Designing a minibinder against FabZ

A lone glutamate sits among valines and phenylalanines at this site on cyanobacterial FabZ, the 3-hydroxyacyl-[acyl-carrier-protein] dehydratase of fatty acid synthesis. The binder is a helical protein of 79 residues.

Target sequence: MSTVTEVNNKGANAPASTEDKLGDSNTSTSENKTIFTVEEIQKLLPHRYPFALVDRITDYVPGKQAVGIKNVTFNEPHFQGHFPGQPIMPGVLIVEAMAQVGGVVMTQLPEYEGGLFVFAGIDKVRFHRQVVPGDQLVMTLELLWVKRRRFGKMQGRAEVDGQLAAKGELMFSLIN

Starting binder: GGSSSSYYRFMKFLLMAIELLSAAEYLEQNGINSEKMFKSIRRRAKSLRKNFANFNPEDRRMFEDFVSKIEEILERQRS

Structure prediction before any mutation:
């Protein structure tokens, strides 16, 4: 029982016994934020139209991983040319979307405060199915390591309907 | 797999181009005047141009369009 700090009001149930009915309406984990709206993502990341490719972060563990989604719609500019009569999301944009999910983790690492992260490399990229309008990409990016306080490597997967669509390792570099 | 070093290089540099353009546009649109960040973007854009010089002409044109947009932003920064 070495966890001595748990005696405080940490458990969201802290019965702030005062009055409340709200009853601990603070079931929200504002101190343990796990969901980011697109507005919050735009405050963390530099990507804008037509390369803002993450609609929401749906799970987030600081320093470890993020899960994000992109709803693939027919009204996206790259479908004008890829391909006429047969819209298929370009593989490079699937990887870019994963990089943006990973950027949410990288940008919030304490040692990287104030910088911008950009893509620095890829390895072991494989595509397993096509992604088309109407699909929802679910992307999981897990931090593998950070070196020299400047480089990070993440493992990424993108899935549609529980089926693997793409996977790979992504490297990020800090610019500051 | 079917990934050749040429395809991986193409993908890598296109991702770099997208990321650099996004960063440059973000700094300009938000009025963020960070000489360090703009200098870093400038250095990386020059490196990108050197790396796609050996691509086929169509791919070189596409990459040059990205770099030209980045350089236009950088030149406005020098105002």

Every structure here is computed, and every effect comes from comparing predicted interfaces, not from measurement. Each variant is built on and compared with the reference, the best design so far, initially the starting binder. Edited residues are always the binder's, and the partners they touch are the target's.

1. What happens when p.Leu15Gln and p.Phe66Tyr add polar groups? Leu15, in the first helix, packs against Val92, Val95, Glu96, Phe119 and Ile122, while Phe66, in the third, meets Phe51. The variant comes out far behind in the prediction, with no reliable binding arrangement. Burying an amide in Leu15's largely oily surroundings is probably costly, though the new tyrosine may contribute.

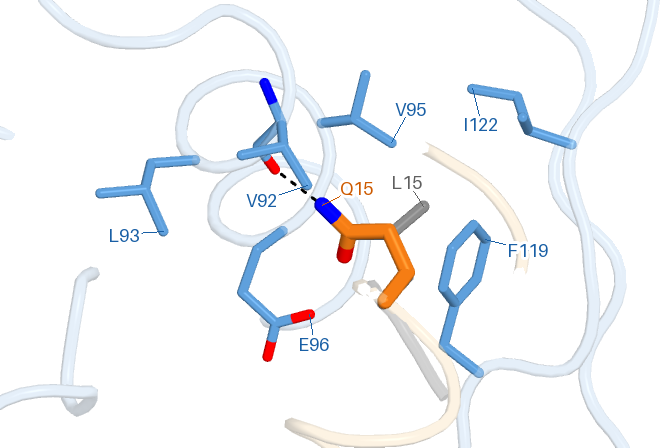
The p.Leu15Gln edit near target Val92, Val95 and Phe119, with the old side chain gray, the new one orange and target residues blue. The close-ups each come from a single predicted structure, whose polar contacts are dashed; a bond that most other predictions lack is treated as absent in the text.

2. How does the first helix take p.Tyr8Glu and p.Leu14Phe? Tyr8 rests on Ile122 and Val125, and Leu14 on Val92. The pair is predicted to stabilize the complex and becomes the reference. The binder shifts, with Glu8 touching Ile122 near the like-charged Asp123 and Phe14 still on Val92. The larger ring may cover that hydrophobic surface better, but neither edit is tested alone.

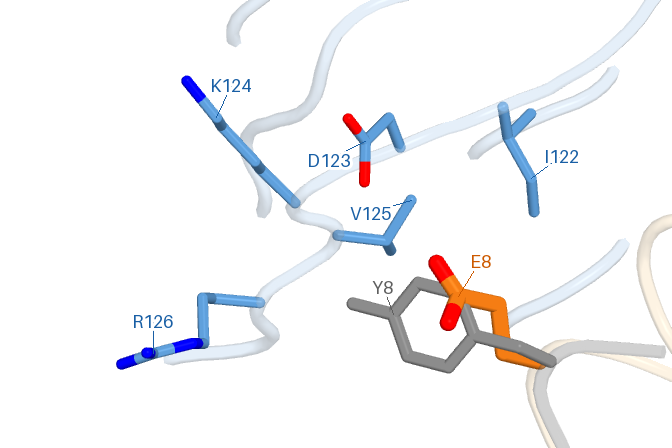
The p.Tyr8Glu edit beside target Ile122, Asp123 and Val125.

3. What follows from p.Ile18Arg and p.Glu19Ser, midway along that helix? Ile18 contacts Phe51 and Glu96. Glu19 hydrogen-bonds to His47 and touches Phe119, but lies close to the negative Glu96. This variant comes out ahead in the prediction and is carried forward. Arg18 keeps Phe51, while Ser19 packs against Val118 and Phe119 and hydrogen-bonds to the latter's backbone. Binder Tyr7, Phe10 and Lys12 gain contacts with target Gly91, Val92 and Gly121 respectively, while binder Ser22 leaves target His47 and binder Phe66 leaves target Phe51. Relieved repulsion and a closer fit plausibly outweigh those losses.

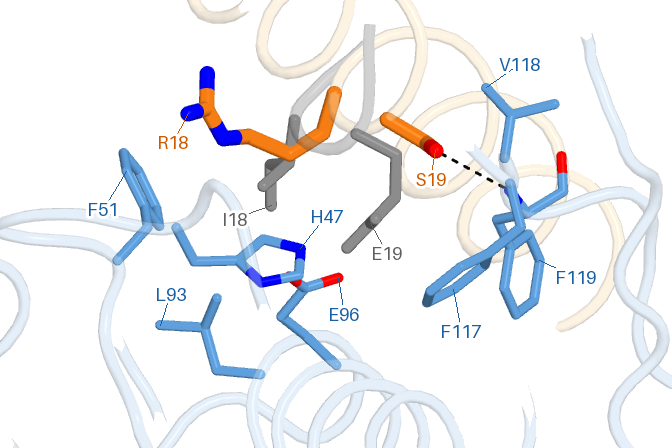
The p.Glu19Ser and p.Ile18Arg edits among target His47, Phe51, Glu96 and Phe119.

4. Do p.Lys39Arg and p.Ser47Lys matter in the second helix? Neither original residue touches the target consistently. The edits are predicted to be harmless but no improvement, so the reference stays. The replacements also lack steady partners, which probably explains the tie, although binder Glu8 loses a hydrogen bond to the target's Val125 backbone.

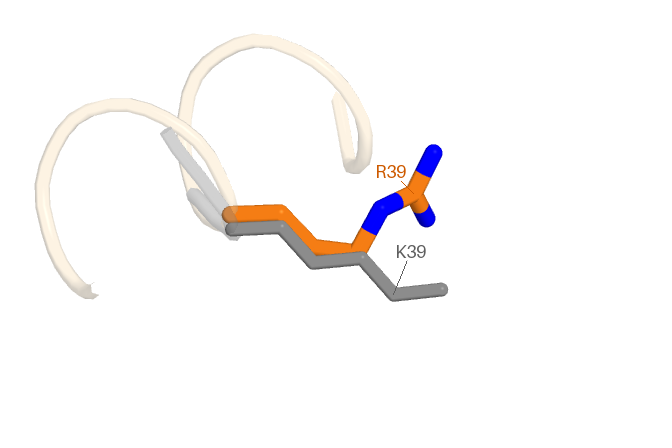
The p.Lys39Arg edit, with no target residue close enough to draw.

5. What about p.Ser40Gln and p.Arg44Lys in the second helix, with p.Asn56Pro in a loop? Ser40 and Arg44 lean on Ile175, and Arg44 also hydrogen-bonds to Ser173 near the positive Arg150. Asn56 has no steady partner. The prediction is about level, leaving the reference in place. Gln40 and Lys44 retain Ile175, Lys44 adds Val118, and Pro56 remains out of contact. Binder Met37 also reaches target Leu116, so extra packing may offset the lost hydrogen bond.

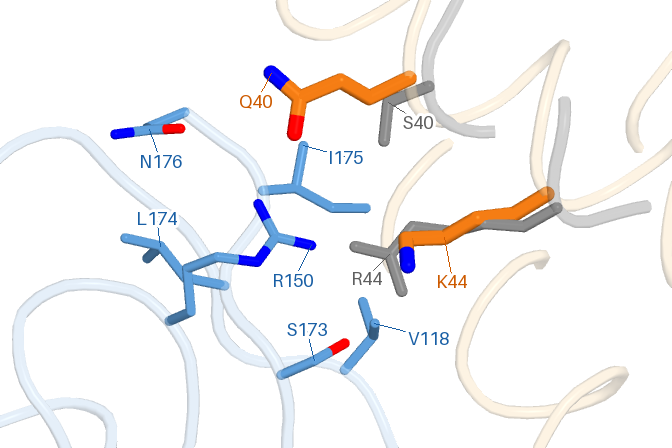
The p.Arg44Lys and p.Ser40Gln edits near target Val118, Ser173 and Ile175.

6. What is the effect of trimming side chains with p.Tyr26Phe and p.Ile41Ala? Tyr26, late in the first helix, lies against Pro46 and Leu116, and Ile41 touches Ile175. Together the edits are predicted to destabilize the complex. Phe26 keeps only Leu116, and Ala41 has no steady contact. As the binder shifts, its Tyr7 leaves target Phe127 and its Glu8 loses hydrogen bonds to the backbone of target Lys124 and Val125. Reduced packing may unsettle the whole helix.

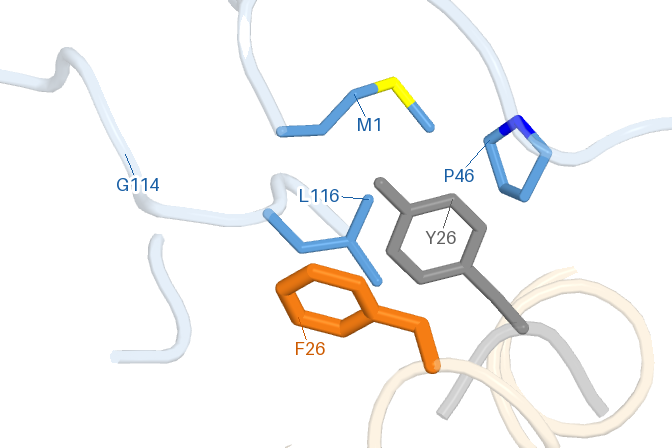
The p.Tyr26Phe edit beside target Pro46 and Leu116.

7. How do p.Met37Lys, p.Ser40Asp and p.Arg44Lys fare near the target's C-terminus? Met37 touches Asn176, Ser40 touches Ile175, and Arg44 meets Ile175 and Ser173. The combination is predicted to be neutral and is not kept. All the new side chains pack on Ile175, and Asp40 hydrogen-bonds to the Asn176 backbone. This edge seems to accept varied polar residues, perhaps because their charged ends can reach water.

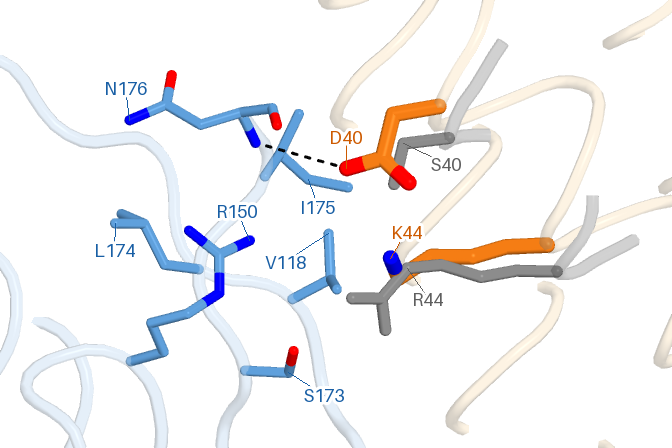
The p.Arg44Lys and p.Ser40Asp edits near target Ser173, Ile175 and Asn176.

8. What do p.Met11Arg and p.Tyr26Thr do at opposite ends of the first helix? Met11 nestles among Val92, Ile122, Val125 and Phe127, while Tyr26 covers Pro46 and Leu116. The variant is predicted to be very harmful, and the model cannot place it with confidence. Arginine would bring charge into a hydrophobic pocket, and threonine lacks the ring's reach, so either could be responsible.

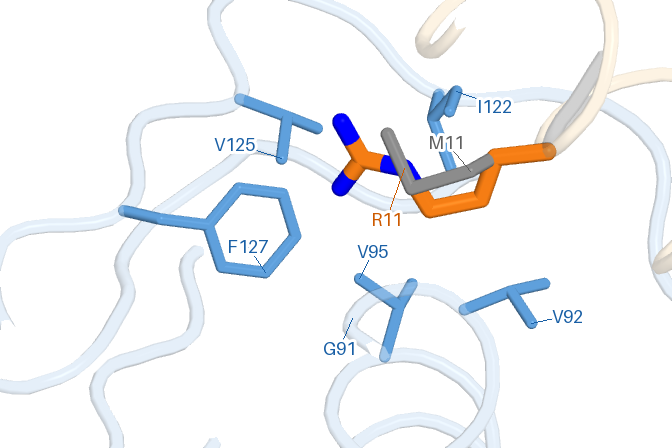
The p.Met11Arg edit, laid onto the earlier design's pose, near target Val92, Ile122, Val125 and Phe127.

9. And if p.Met11Arg is paired with p.Lys36Phe? Met11 occupies the same pocket, and Lys36, in the second helix, touches Asn176. This variant falls far behind in the prediction, with no dependable placement. Arg11 is common to both setbacks, making buried charge the likeliest cause, although it never appears alone.

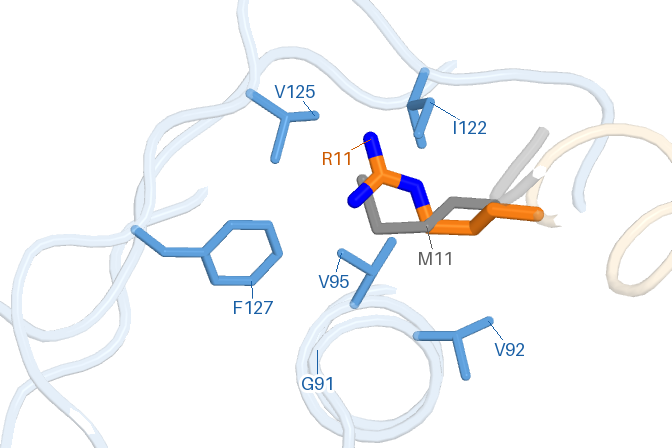
The p.Met11Arg edit among target Val92, Val95, Ile122 and Phe127.

10. Where do p.Tyr7Thr, p.Lys36Leu and p.Arg44Leu lead? Tyr7, early in the first helix, hydrogen-bonds to the backbone of Gly91 and Val92 and packs against Gly91 and Phe127. Lys36 meets Asn176, and Arg44 meets Ser173 and Ile175. The set is predicted to be harmful. Thr7 has no steady partner, Leu36 only grazes Asn176, and Leu44 just brushes Val118 and Ile175. Binder Phe10 also leaves target Val92. The shorter replacements probably cannot span the same gaps.

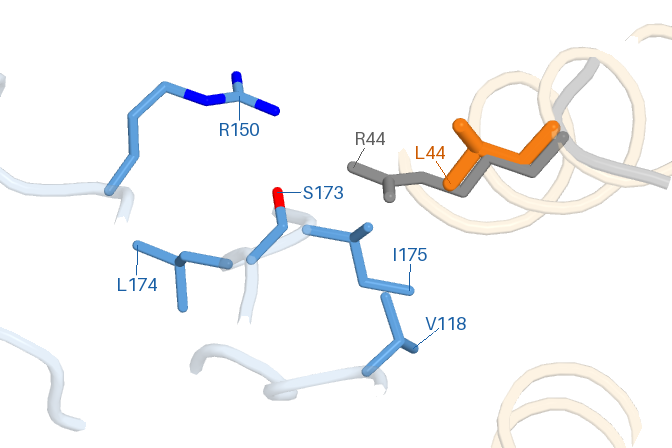
The p.Arg44Leu edit near target Val118, Ser173 and Ile175.

11. What if p.Lys12Met and p.Leu20Lys move a positive charge along the first helix? Lys12 lies against Gly121 and Ile122, and Leu20 against Val118. The edits are predicted to destabilize the complex severely, leaving no trustworthy arrangement. Lysine may be a poor cover for hydrophobic Val118, but the effect of Met12 cannot be separated out.

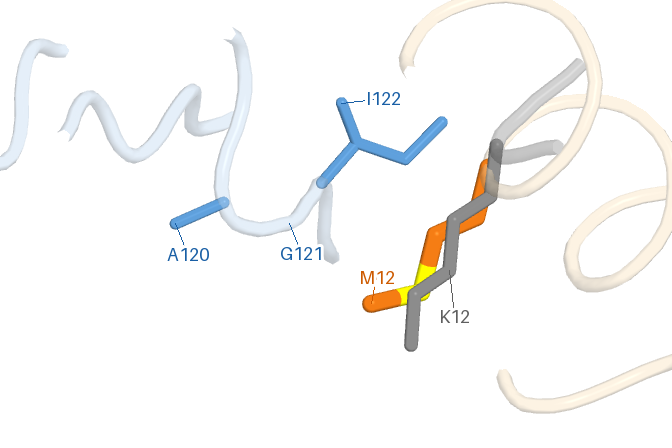
The p.Lys12Met edit beside target Ala120, Gly121 and Ile122.

12. What comes of p.Gln29Glu, p.Ser40Gln and p.Ile70Ala, one in each helix? Only Ser40 has a steady partner, Ile175. The trio is predicted to be helpful and becomes the reference. Glu29 forms a salt bridge with Arg48, Gln40 stays on Ile175, and Ala70 makes no lasting contact. Binder Arg44 also gains target Val118. The charge pair is the most plausible reason, since Gln40 appears in an earlier neutral variant, but no edit is isolated.

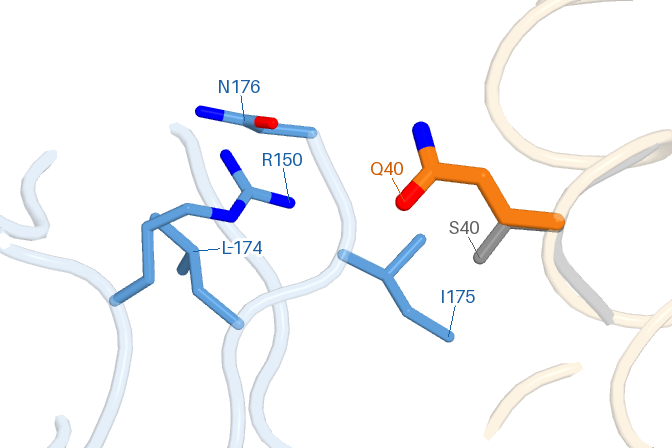
The p.Ser40Gln edit near target Ile175 and Asn176.

13. How does the interface respond to p.Arg18Met and p.Tyr26Glu? Arg18 packs against Phe51, and Tyr26 against Pro46 and Leu116. The prediction puts the variant far behind, without a credible binding position. Glutamate probably suits the nonpolar Pro46 and Leu116 poorly. Every variant replacing Tyr26 trails, suggesting that both ring and hydroxyl matter, though each carries another edit.

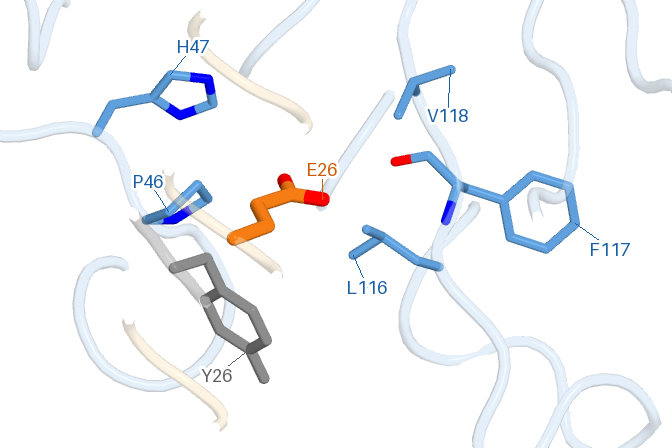
The p.Tyr26Glu edit beside target Pro46, His47 and Leu116.

14. What results from p.Leu15Glu, p.Ile41Leu and p.Arg44Glu? Leu15 contacts Val92, Val95, Glu96 and Phe119. Ile41 lightly touches Ile175, and Arg44 packs on Val118 and Ile175 while hydrogen-bonding to Ser173. The combination is predicted to be strongly harmful, and its placement is unreliable. Glu15 would bury a negative charge beside Glu96, a likely penalty, though the other edits may add to it.

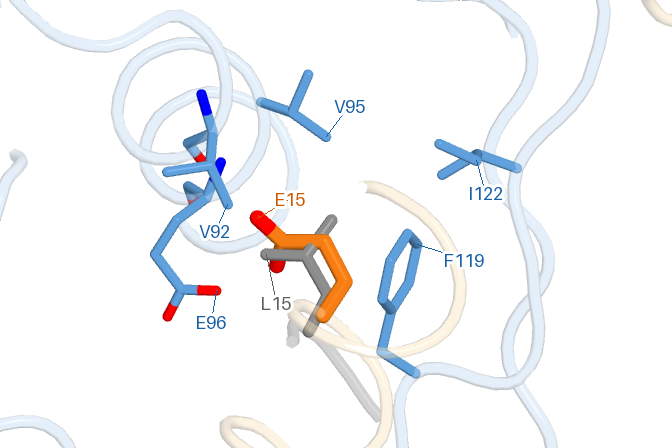
The p.Leu15Glu edit among target Val92, Val95, Glu96 and Phe119.

15. How do p.Glu8Lys, p.Leu15Val and p.Ala23Glu work together in the first helix? Glu8 touches Ile122 and hydrogen-bonds to the Lys124 backbone near Asp123. Leu15 sits against Val92, Val95, Glu96 and Phe119, and Ala23 against Leu116. The variant comes out far behind in the prediction, with no convincing arrangement. Valine may underfill the space that leucine occupies, and Glu23 may crowd Leu116, outweighing any attraction between Lys8 and Asp123.

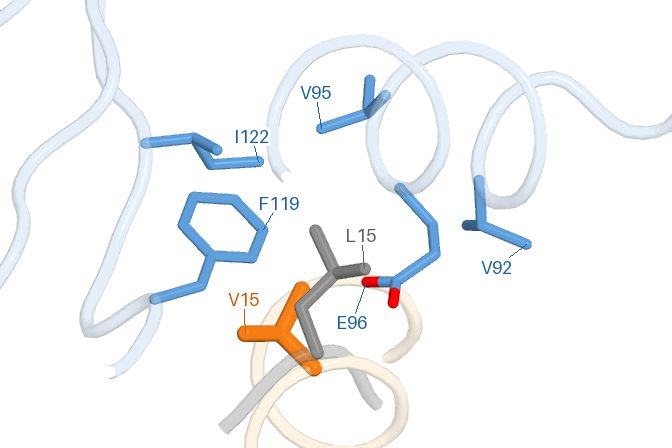
The p.Leu15Val edit near target Val92, Val95, Phe119 and Ile122.

The best design is variant 12, which comes out far ahead of the start in the prediction, with a confidently modelled interface. It carries p.Tyr8Glu, p.Leu14Phe, p.Ile18Arg, p.Glu19Ser, p.Gln29Glu, p.Ser40Gln and p.Ile70Ala.

Final binder: GGSSSSYERFMKFFLMARSLLSAAEYLEENGINSEKMFKQIRRRAKSLRKNFANFNPEDRRMFEDFVSKAEEILERQRS

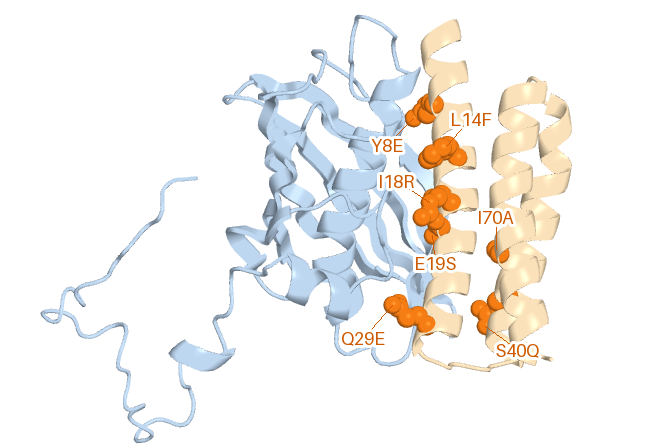
The final complex, with the target pale blue, the binder pale orange and side chains that differ from the start as orange spheres.

What does this target want from a binder? Allowing that every edit is tested in company, the predictions favor a first helix with hydrophobic Met11, Phe14 and Leu15 over the patch around target Val92. Tyrosines at binder positions 7 and 26 flank it, one reaching the target's Gly91 and Val92 backbone, the other covering target Pro46 and Leu116. Small, polar Ser19 suits the target's Phe119 backbone, binder Arg18 rests on target Phe51, and an acid at binder position 29 pairs with target Arg48. The second helix tolerates varied polar residues around target Ile175, with a long arginine or lysine favored at binder position 44.

The predictions argue against charge at binder position 11, polar or smaller residues at 15, and replacing either flanking tyrosine. More tentatively, they disfavor an acid near target Glu96 and charges at binder positions 20 and 23, which face the target's hydrophobic Val118 and Leu116.